# Designing a minibinder against a DUF192 domain-containing protein, one step at a time

The residue to keep your eye on is a tryptophan. It sits in a loop of the target, two positions after a cysteine and two before a lysine, and it offers a binder a broad aromatic surface with polar backbone all around it. The target is a DUF192 domain-containing protein from Pseudomonadota, and the sequence used may be only one domain of it.

Target sequence: MHFDQINKYQLGFKLTLVTAALGLAACVSNAAGPGQSELATLDVRVGEHHVKAELANTDLSRQIGLMNRKELGKNSGMLFVFNRSETQCMWMKNTLIDLDVAFADPSGRILNIEQMKAGTADIHCSSGNAKLALEMNRNWFSKHGVVAGERLHVPEQAMDTQE

The binder is a 75-residue minibinder made of two helices and a short C-terminal tail.

Starting binder: FLFADDDGGSNSRLARRYYARQMGRKLRRLARATERLEELIEDGEEDSEEFQETLERFQEIQYEILLALEYPPQR

Predicted complex (target, then binder):
């Protein structure tokens, strides 16, 4: 028996063990730790206001979110597009700036808006089945008169997610 | 009905259920990637583009899991 044949099972275990031990260092291309570089952006209309939102449409981009970002532009944010319309939850651990979040259903109707304090582990969840979440700087929604029941207008091609 | 903060006790249960559901989904994705890597090894395809892409996906899912373990919902 050749050494390579025996290694098939050991390679499976070695991949698991080595990747677990080196996961943070090995699988991160340009973001050491829980941060990510700026994602592709799109225009999202919120009522009559326009925002430039980074699009978080993969499991990893949604999980990292705005962690370790030191600032956002005035009308900049992040649009989360989830795989499924269900209760969605957010938290602010490792997030350095105060954010507010609007959770919205598949049509873009805002279900609830939550204020989230930087660095806290409190969980903020949608009040119903959310497909979308828009994170903005603290008080952005209130300053612009945006409340639950108003609509996020998202380009339809952005509504698709990558598993 | 207003519930982000009002579900304090229910918020913990909601958060644990959400976390468990998300973790379960990640673990199934990891298992599928592992199975595909094993198949490619059995077929002698370790140098293939598919093997490299599957390995990268496996490593990304592991990173997602490590992040989720470090930042679980509170009990």
């Amino acid at each position: 028996m050749h050494f390579d044949q025996i290694n098939k099972y050991q390679l499976g275990f070695k991949l698991t063990l080595v990747t677990a031990a080196l996961g943070l260092a090995a699988c991160v291309s340009n973001a050491a730790g829980p941060g990510q570089s700026e994602l592709a952006t799109l225009d999202v209309r919120v009522g009559e206001h326009h925002v430039k939102a980074e699009l978080a449409n993969t499991d990893l981009s949604r999980q990292i979110g705005l962690m370790n970002r030191k600032e956002l532009g005035k009308n900049s944010g992040m649009l989360f597009v989830f795989n499924r319309s269900e209760t969605q939850c957010m938290w602010m651990k490792n997030t350095l700036i105060d954010l507010d979040v609007a959770f919205a259903d598949p049509s873009g109707r805002i279900l609830n808006i939550e204020q989230m304090k930087a660095g806290t582990a409190d969980i903020h969840c949608s009040s119903g089945n959310a497909k979308l979440a828009l994170e903005m700087n603290r008080n952005w929604f209130s300053k612009h008169g945006v409340v639950a029941g108003e609509r996020l207008h998202v380009p339809e091609q952005a509504m698709d997610t990558q598993e | 009905f207003l519930f982000a903060d009002d579900d304090g006790g229910s918020n913990s249960r909601l958060a644990r259920r959400y976390y468990a559901r998300q973790m379960g989904r990640k673990l199934r994705r990891l298992a599928r990637a592992t199975e595909r890597l094993e198949e490619l090894i059995e077929d002698g395809e370790e140098d293939s583009e598919e093997f490299q892409e599957t390995l990268e996906r496996f490593q990304e899912i592991q990173y997602e899991i490590l992040l989720a373990l470090e930042y679980p919902p509170q009990r």

That tryptophan is W91 of the target. In the starting model the binder's Y71, in the tail, packed against it. Helix 1 ran past the target's T87, Q88 and C89, with R21 and R25 paired to the acidic E86 and R29 paired to D59. Helix 2 rested on the target's L60. Structures and binding changes alike were computed, by a model that judges predicted interfaces, and nothing was measured; whether any of these designs really binds is unknown.

Each step below applied its substitutions to the incumbent, meaning the best design so far. Try to guess each outcome before reading on.

## 1. R21K, F58V and P72S

In the starting design, R21 on helix 1 formed a salt bridge with the target's E86. F58 on helix 2 had no lasting contact, and P72 in the tail only grazed W91.

The trio scored level with the incumbent, so the starting design stayed in place. K21 lost the salt bridge to E86, V58 still touched nothing, and S72 brushed W91 and K93. The neighboring P73 now packed on W91, which may have offset the lost charge pair.

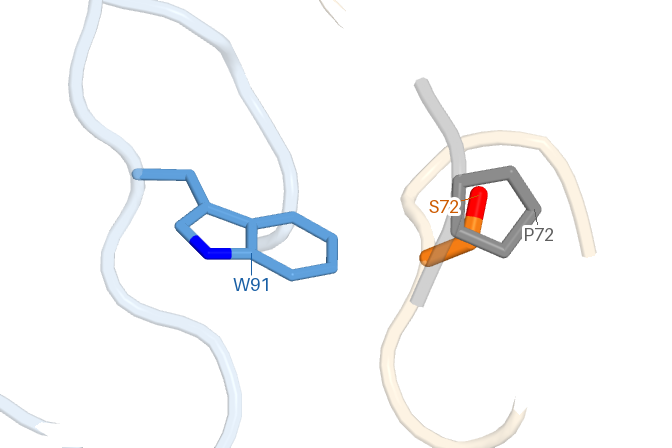
Close-up of P72S beside the target's W91, with the old side chain in gray, the new one in orange and the target in blue. Throughout, dashed lines are the polar contacts of just the one model drawn; the text counts only contacts that most of the models share.

## 2. Q22D and E64Y

Q22, on helix 1, lightly touched the target's E86. E64, on helix 2, lay on D59 and L60, and its backbone hydrogen-bonded to Q63. Its negative charge was close to that of D59.

This pair was far less likely to bind, by the model, and the incumbent stayed. The model could not settle on a placement, so there are no new contacts to read. Q22D did put an acid near acidic E86, which may have hurt, but the two substitutions were never separated.

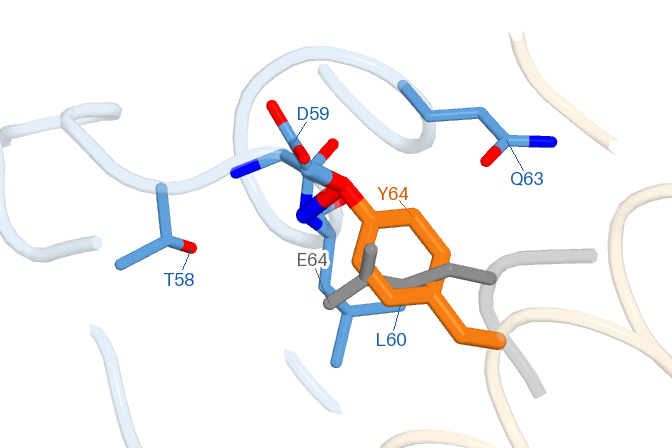
Close-up of E64Y with the target's T58, D59, L60 and Q63.

## 3. L14K, E64T and P73L

L14, on helix 1, packed on the target's T87 and C125. E64 was still the acid beside D59, and P73 in the tail barely reached W91.

The triple outperformed the incumbent in silico and replaced it. T64 kept the packing on D59 and L60 and the backbone hydrogen bond to Q63, but without the negative charge. K14 held on to C125 only, and L73 had no lasting contact. The binder also shifted, and K26 gained a salt bridge with D59 while R29 gained one with E163. Removing a like charge next to D59 is a plausible contributor, though the three changes arrived together.

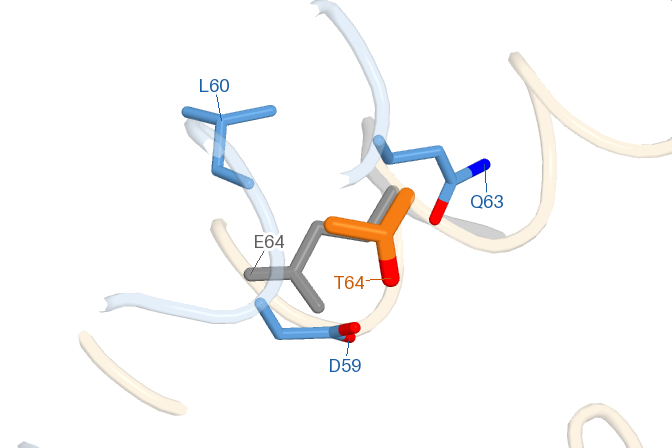
Close-up of E64T with the target's D59, L60 and Q63.

## 4. N11F, K26F and R29L

All three positions are on helix 1. N11 grazed the target's I123. K26 formed a salt bridge with D59 and a hydrogen bond to Q63, while R29 formed salt bridges with both D59 and E163.

The result scored far below the incumbent, which was kept. No trustworthy placement emerged. The likeliest reason is the loss of two positive charges facing acidic target residues, although N11F cannot be ruled out as a cause.

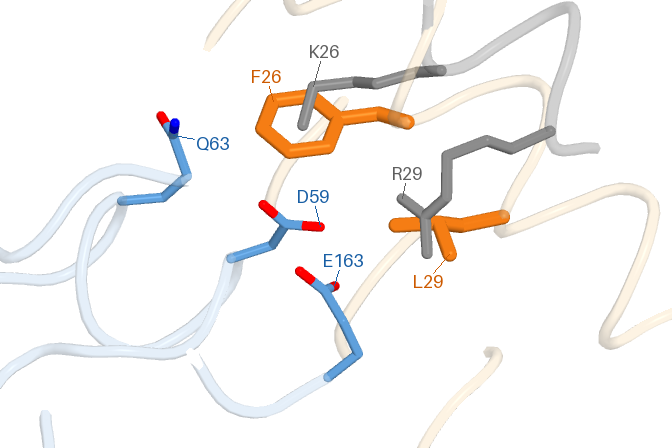
Close-up of K26F and R29L with the target's D59, Q63 and E163.

## 5. Y18E, L55I and L66A

Y18, on helix 1, packed on the target's Q88 and C89. L55 and L66, both on helix 2, had no steady target contact.

This one came out even with the incumbent, so nothing was carried forward. E18 still packed on Q88, and its side chain hydrogen-bonded to the backbone of C89. A66 now met A25 and V28, and N11 gained contacts with I123 and C125, but T64 lost its backbone hydrogen bond to Q63. These gains and losses may roughly have balanced.

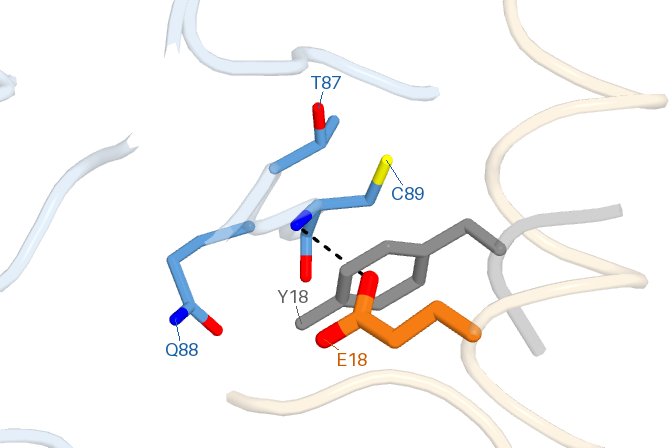
Close-up of Y18E with the target's T87, Q88 and C89.

## 6. Y18F and K26E

Y18 was again the tyrosine on Q88 and C89. K26 was the lysine paired with D59 and hydrogen-bonded to Q63.

The double substitution was far less likely to bind, by the model, and the incumbent remained. Again there was no dependable placement to inspect. K26E would set one acid against another at D59, and that repulsion is a reasonable suspect. Y18F removed a hydroxyl at the same time, so its share is unknown.

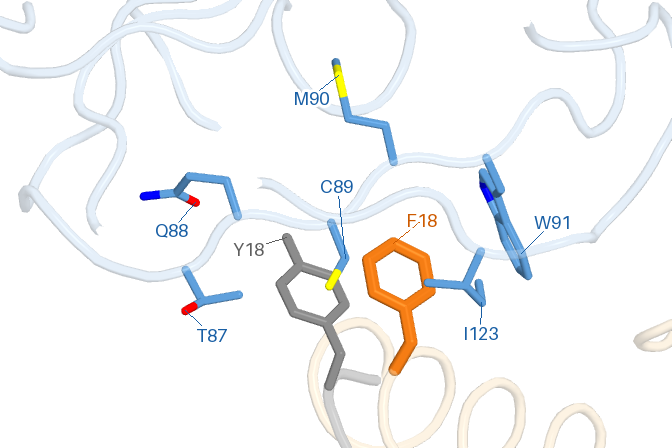
Close-up of Y18F with the target's T87, Q88, C89, M90, W91 and I123.

## 7. F1Y and L66P

Neither old residue had a lasting target contact. F1 sat in the loose N-terminal stretch, and L66 was inside helix 2.

The pair underperformed the incumbent in silico and was dropped. The predicted placement was not reliable. Proline cannot supply the usual backbone hydrogen bond within a helix, so L66P may have disturbed helix 2 itself rather than any contact with the target.

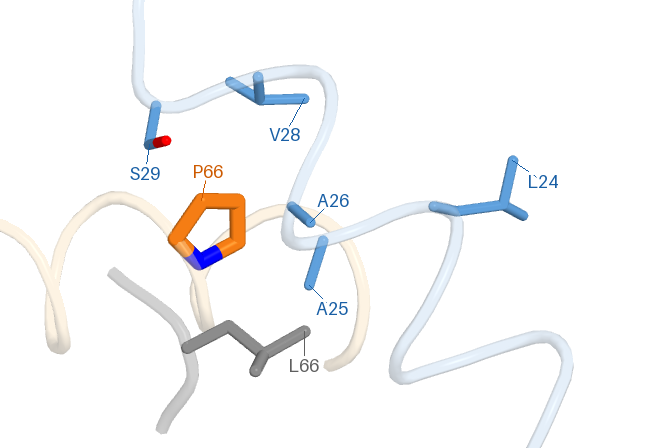
Close-up of L66P with the target's L24, A25, A26, V28 and S29.

## 8. A15Q, E38Q and A68Q

A15, on helix 1, packed on the target's I123. E38, near the end of that helix, brushed L11, and A68 on helix 2 brushed Q63.

The three together scored below the incumbent, which held its place. Q15 still packed on I123, Q38 now packed on L11, and A68Q changed little. Y18 even gained a side-chain hydrogen bond to the backbone of C89, while K14 lost its packing on C125. The contacts alone do not explain the drop.

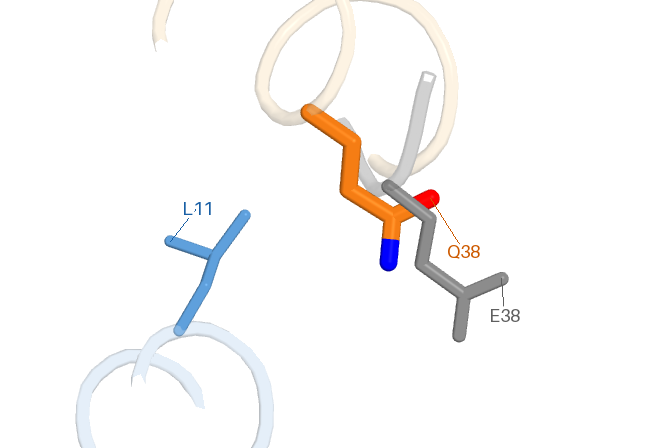
Close-up of E38Q with the target's L11.

## 9. Q74N and R75H

These are the last two residues of the tail. Q74 barely touched the target's K93 and N94, and R75 barely touched K93.

The new tail made the design more likely to bind, by the model, and it became the incumbent. N74 packed on R62 and M90, its side chain hydrogen-bonded to the backbone of C89, and its own backbone paired with that of W91. H75 packed on M67 and W91 and hydrogen-bonded to W91. Its side chain also reached the backbone of Q63 and K93, and its backbone paired with that of R62. The whole binder shifted, so not every gain belongs to the tail. Still, two shorter polar side chains plausibly suited this mix of aromatic surface and open backbone.

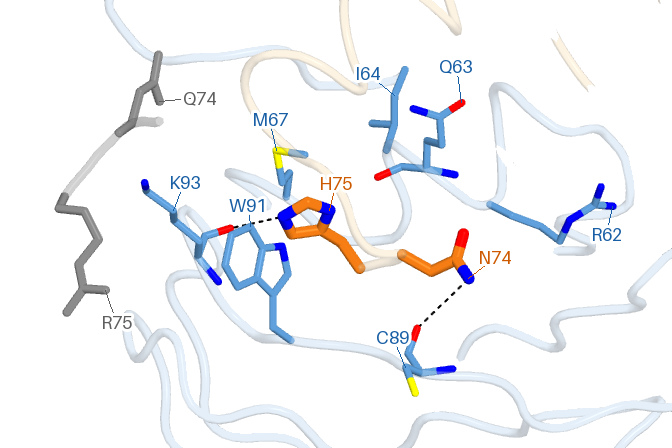
Close-up of Q74N and R75H, with the old binder laid onto the new pose, beside the target's R62, Q63, I64, M67, C89, W91 and K93.

## 10. Y18Q and K26R

Y18 now packed only on the target's Q88. K26 kept its salt bridge with D59 and its hydrogen bond to Q63.

The pair scored above the incumbent and took over. The side chain of Q18 hydrogen-bonded to the backbone of C89, and R26 kept both of K26's polar contacts while adding packing on D59. A15 reached C89, and the backbone of Y71 bonded to Q63. There were costs: R21 and Q22 each lost a hydrogen bond, and Y63 left V28. A polar side chain at 18 and a retained positive charge at 26 both fit their surroundings, but the gain cannot be divided between them.

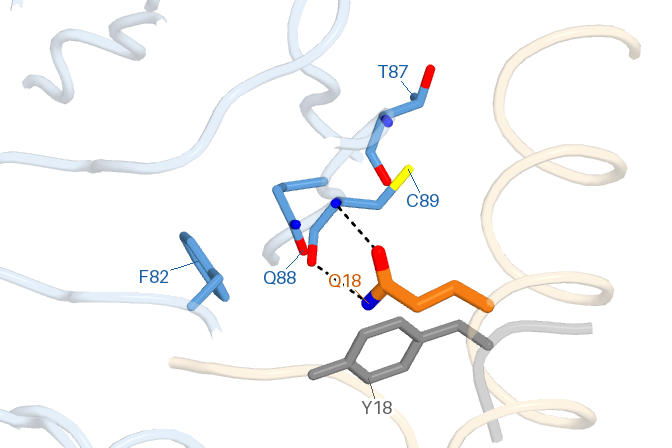
Close-up of Y18Q with the target's F82, T87, Q88 and C89.

## 11. L55F and R57K

Both positions are on helix 2. L55 packed on the target's L22, while R57 had no steady contact.

The model saw no real difference, and the incumbent stayed. F55 lost L22, and K57 only brushed E163. Nearby, F58 picked up V18 and Q62 picked up L22, which may have made up for the lost leucine contact.

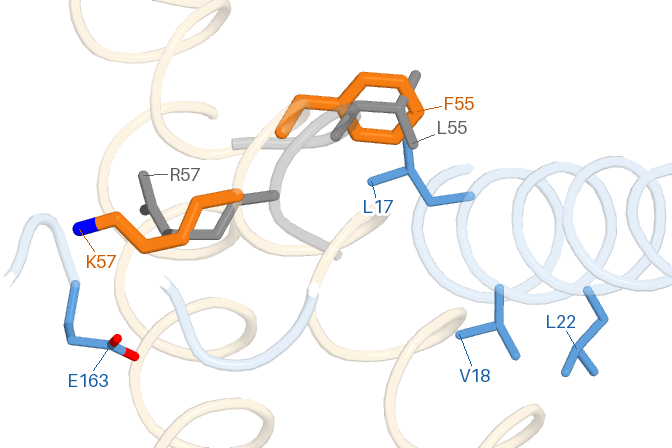
Close-up of L55F and R57K with the target's L17, V18, L22 and E163.

## 12. A20L, R57K and L66A

A20, on helix 1, and R57, on helix 2, had no steady target contact. L66 only grazed A26.

Predicted binding was again about the same, so the incumbent was kept. None of the three new residues made a lasting contact. R26 lost its packing on D59 and R29 its salt bridge there, yet the score held; the contacts do not say why.

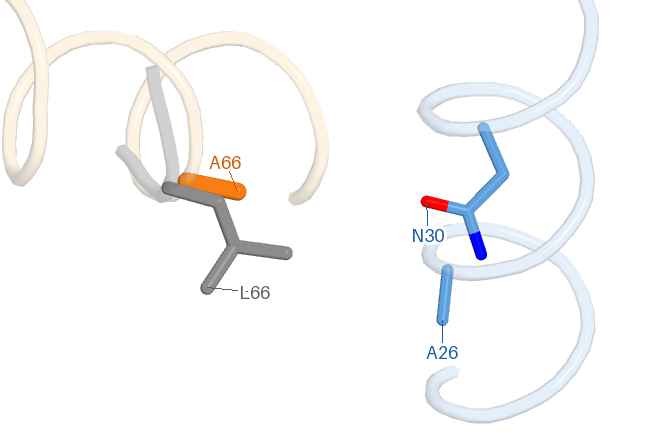
Close-up of L66A with the target's A26 and N30.

## 13. F58M and N74W

F58, on helix 2, packed on the target's L22. N74, in the tail, packed on R62 and M90 and shared a backbone hydrogen bond with W91.

The outcome was a tie, and the incumbent stayed. W74 covered more of the target, reaching Q63 and F82 as well as R62 and M90. It added a hydrogen bond to Q88 and kept the backbone pairing with W91. Against that, M58 lost L22 and Y71 lost its hydrogen bond to N94, so wider aromatic packing may simply have been paid for elsewhere.

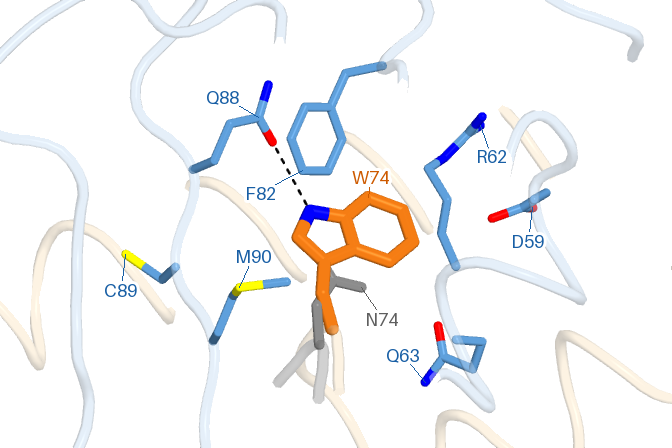
Close-up of N74W with the target's D59, R62, Q63, F82, Q88, C89 and M90.

## 14. A15Y and E38G

A15 packed on the target's C89 and I123. E38, farther along helix 1, packed on L15.

This design scored far below the incumbent and was set aside. Y15 kept I123 but lost C89, and G38 touched nothing. A large side chain where alanine had fitted closely may have crowded the interface. Glycine also tends to loosen helices, so the blame stays shared.

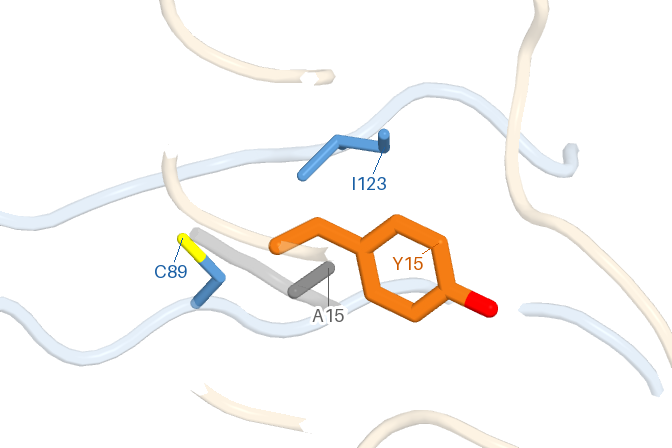
Close-up of A15Y with the target's C89 and I123.

## 15. R25W and E46D

R25, on helix 1, packed on the target's R84 despite the matching positive charges. E46, in the loop between the helices, had no steady contact.

The swap performed on a par with the incumbent in silico, so the incumbent was retained. W25 moved onto D59, N83 and E163, while D46 still touched nothing. R29 lost its salt bridge with D59, which may have canceled the benefit of leaving R84.

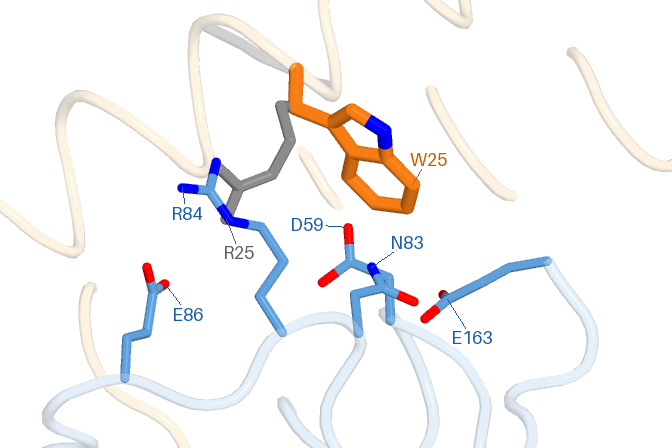
Close-up of R25W with the target's D59, N83, R84, E86 and E163.

## 16. K14R, R25F and L67R

K14 packed on the target's T87 and C125, and R25 again lay on R84. L67, on helix 2, packed on P34, Q63 and I64.

The triple was less likely to bind, by the model, and the incumbent stayed. R14 kept both of its neighbors, and F25 remained on R84. R67 gained a hydrogen bond to Q63 but gave up P34. R26 lost its hydrogen bond to Q63 and R29 its salt bridge with D59. A charged side chain beside P34 and I64 is a plausible weak point, though not an isolated one.

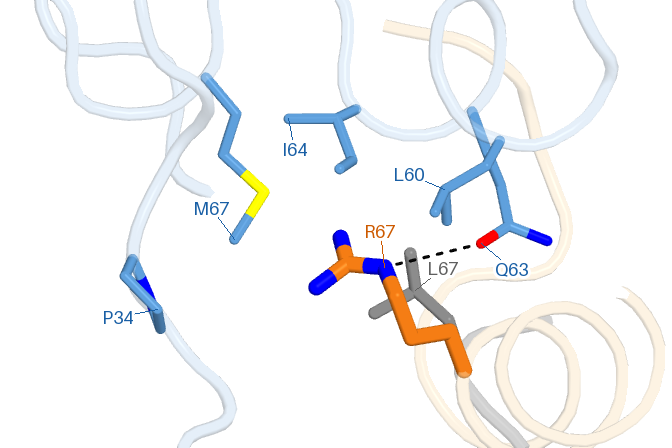
Close-up of L67R with the target's P34, L60, Q63, I64 and M67.

## 17. R25Q and L73N

R25 was still the arginine beside the target's R84. L73, in the tail, packed on W91 and I123.

The model rated the two designs about equal, and the incumbent remained. Q25 barely touched N83. N73 stayed on W91 and added a backbone hydrogen bond to it, but left I123, and R29 lost its salt bridge with D59. The new bond may have offset those losses.

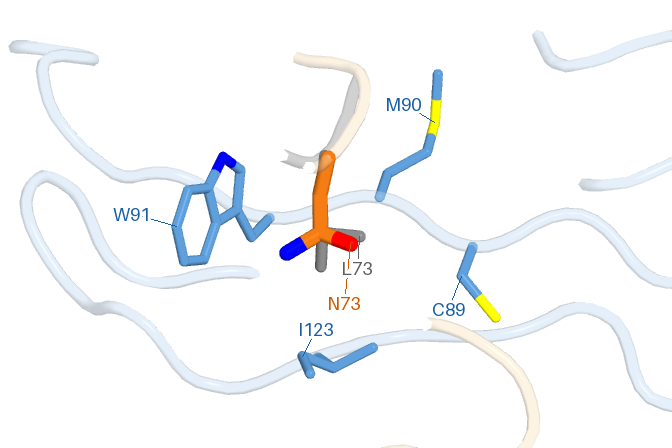
Close-up of L73N with the target's C89, M90, W91 and I123.

## 18. R26A and Y71F

R26 packed on the target's D59, formed a salt bridge with it and hydrogen-bonded to Q63. Y71, in the tail, packed on P34, M67 and N94, with a hydrogen bond to N94 and a backbone one to Q63.

The pair underperformed in silico, leaving the incumbent unchanged. A26 had no steady contact. F71 kept its packing and backbone bond and added K93, but lost the hydrogen bond to N94. R25 swung over to form a salt bridge with D59, evidently without full compensation. Losing the positive charge at 26 is the likelier cause, but Y71F came with it.

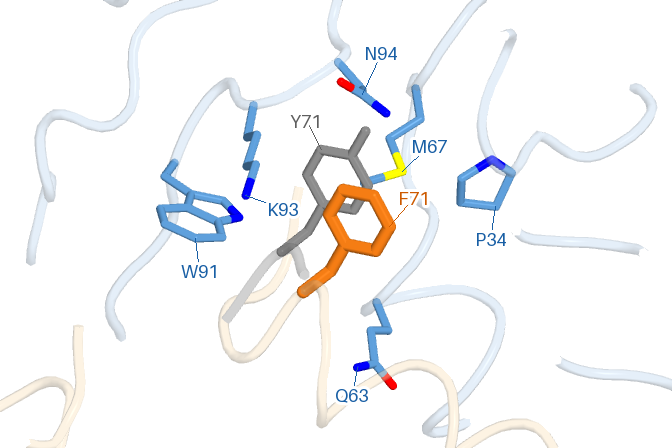
Close-up of Y71F with the target's P34, Q63, M67, W91, K93 and N94.

## The final design

The best design was therefore the one set at step 10. It carries L14K, Y18Q, K26R, E64T, P73L, Q74N and R75H, and its predicted binding is far better than the start's.

Final binder: FLFADDDGGSNSRKARRQYARQMGRRLRRLARATERLEELIEDGEEDSEEFQETLERFQEIQYTILLALEYPLNH

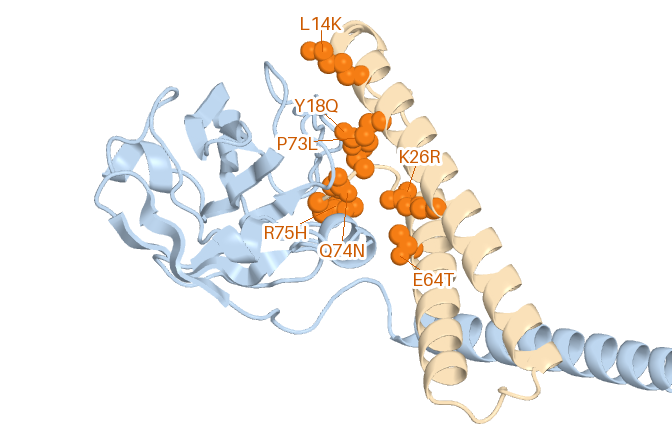
The whole final complex, with the target in pale blue, the binder in pale orange and the side chains that differ from the start as orange spheres.

## What this target wants from a binder

The clearest preference is for a positive charge at binder position 26, facing the target's D59 and Q63. Arginine was in a design that improved, while phenylalanine, glutamate and alanine were all in designs that fell, each alongside other changes. R29 appears to support it through D59, though several designs held their score without that salt bridge.

At position 64, the predictions favor a small, uncharged residue such as threonine over an acid next to D59. At 18, they favor a polar side chain that can reach the backbone of C89. Glutamine was part of a gain, and glutamate made the same contact without one.

The tail deserves as much care as the helices. N74 and H75 arrived together and brought polar contacts around W91, plus packing on M67 and M90. Y71 and L73 complete that patch, although L73N cost nothing overall. At 67, a nonpolar side chain suits P34 and I64, and at 15 alanine looks safest, since both larger replacements were in designs that lost.

Some positions were forgiving. Changes at 55, 57 and 58 left the prediction level, as did L66A, and tryptophan or glutamine at 25 neither helped nor hurt.

What to avoid, as far as the predictions go, is an acid facing D59, the loss of the positive charge at 26, bulk at 15 and proline within helix 2. Most of these warnings come from combined substitutions, so test them one at a time before relying on them.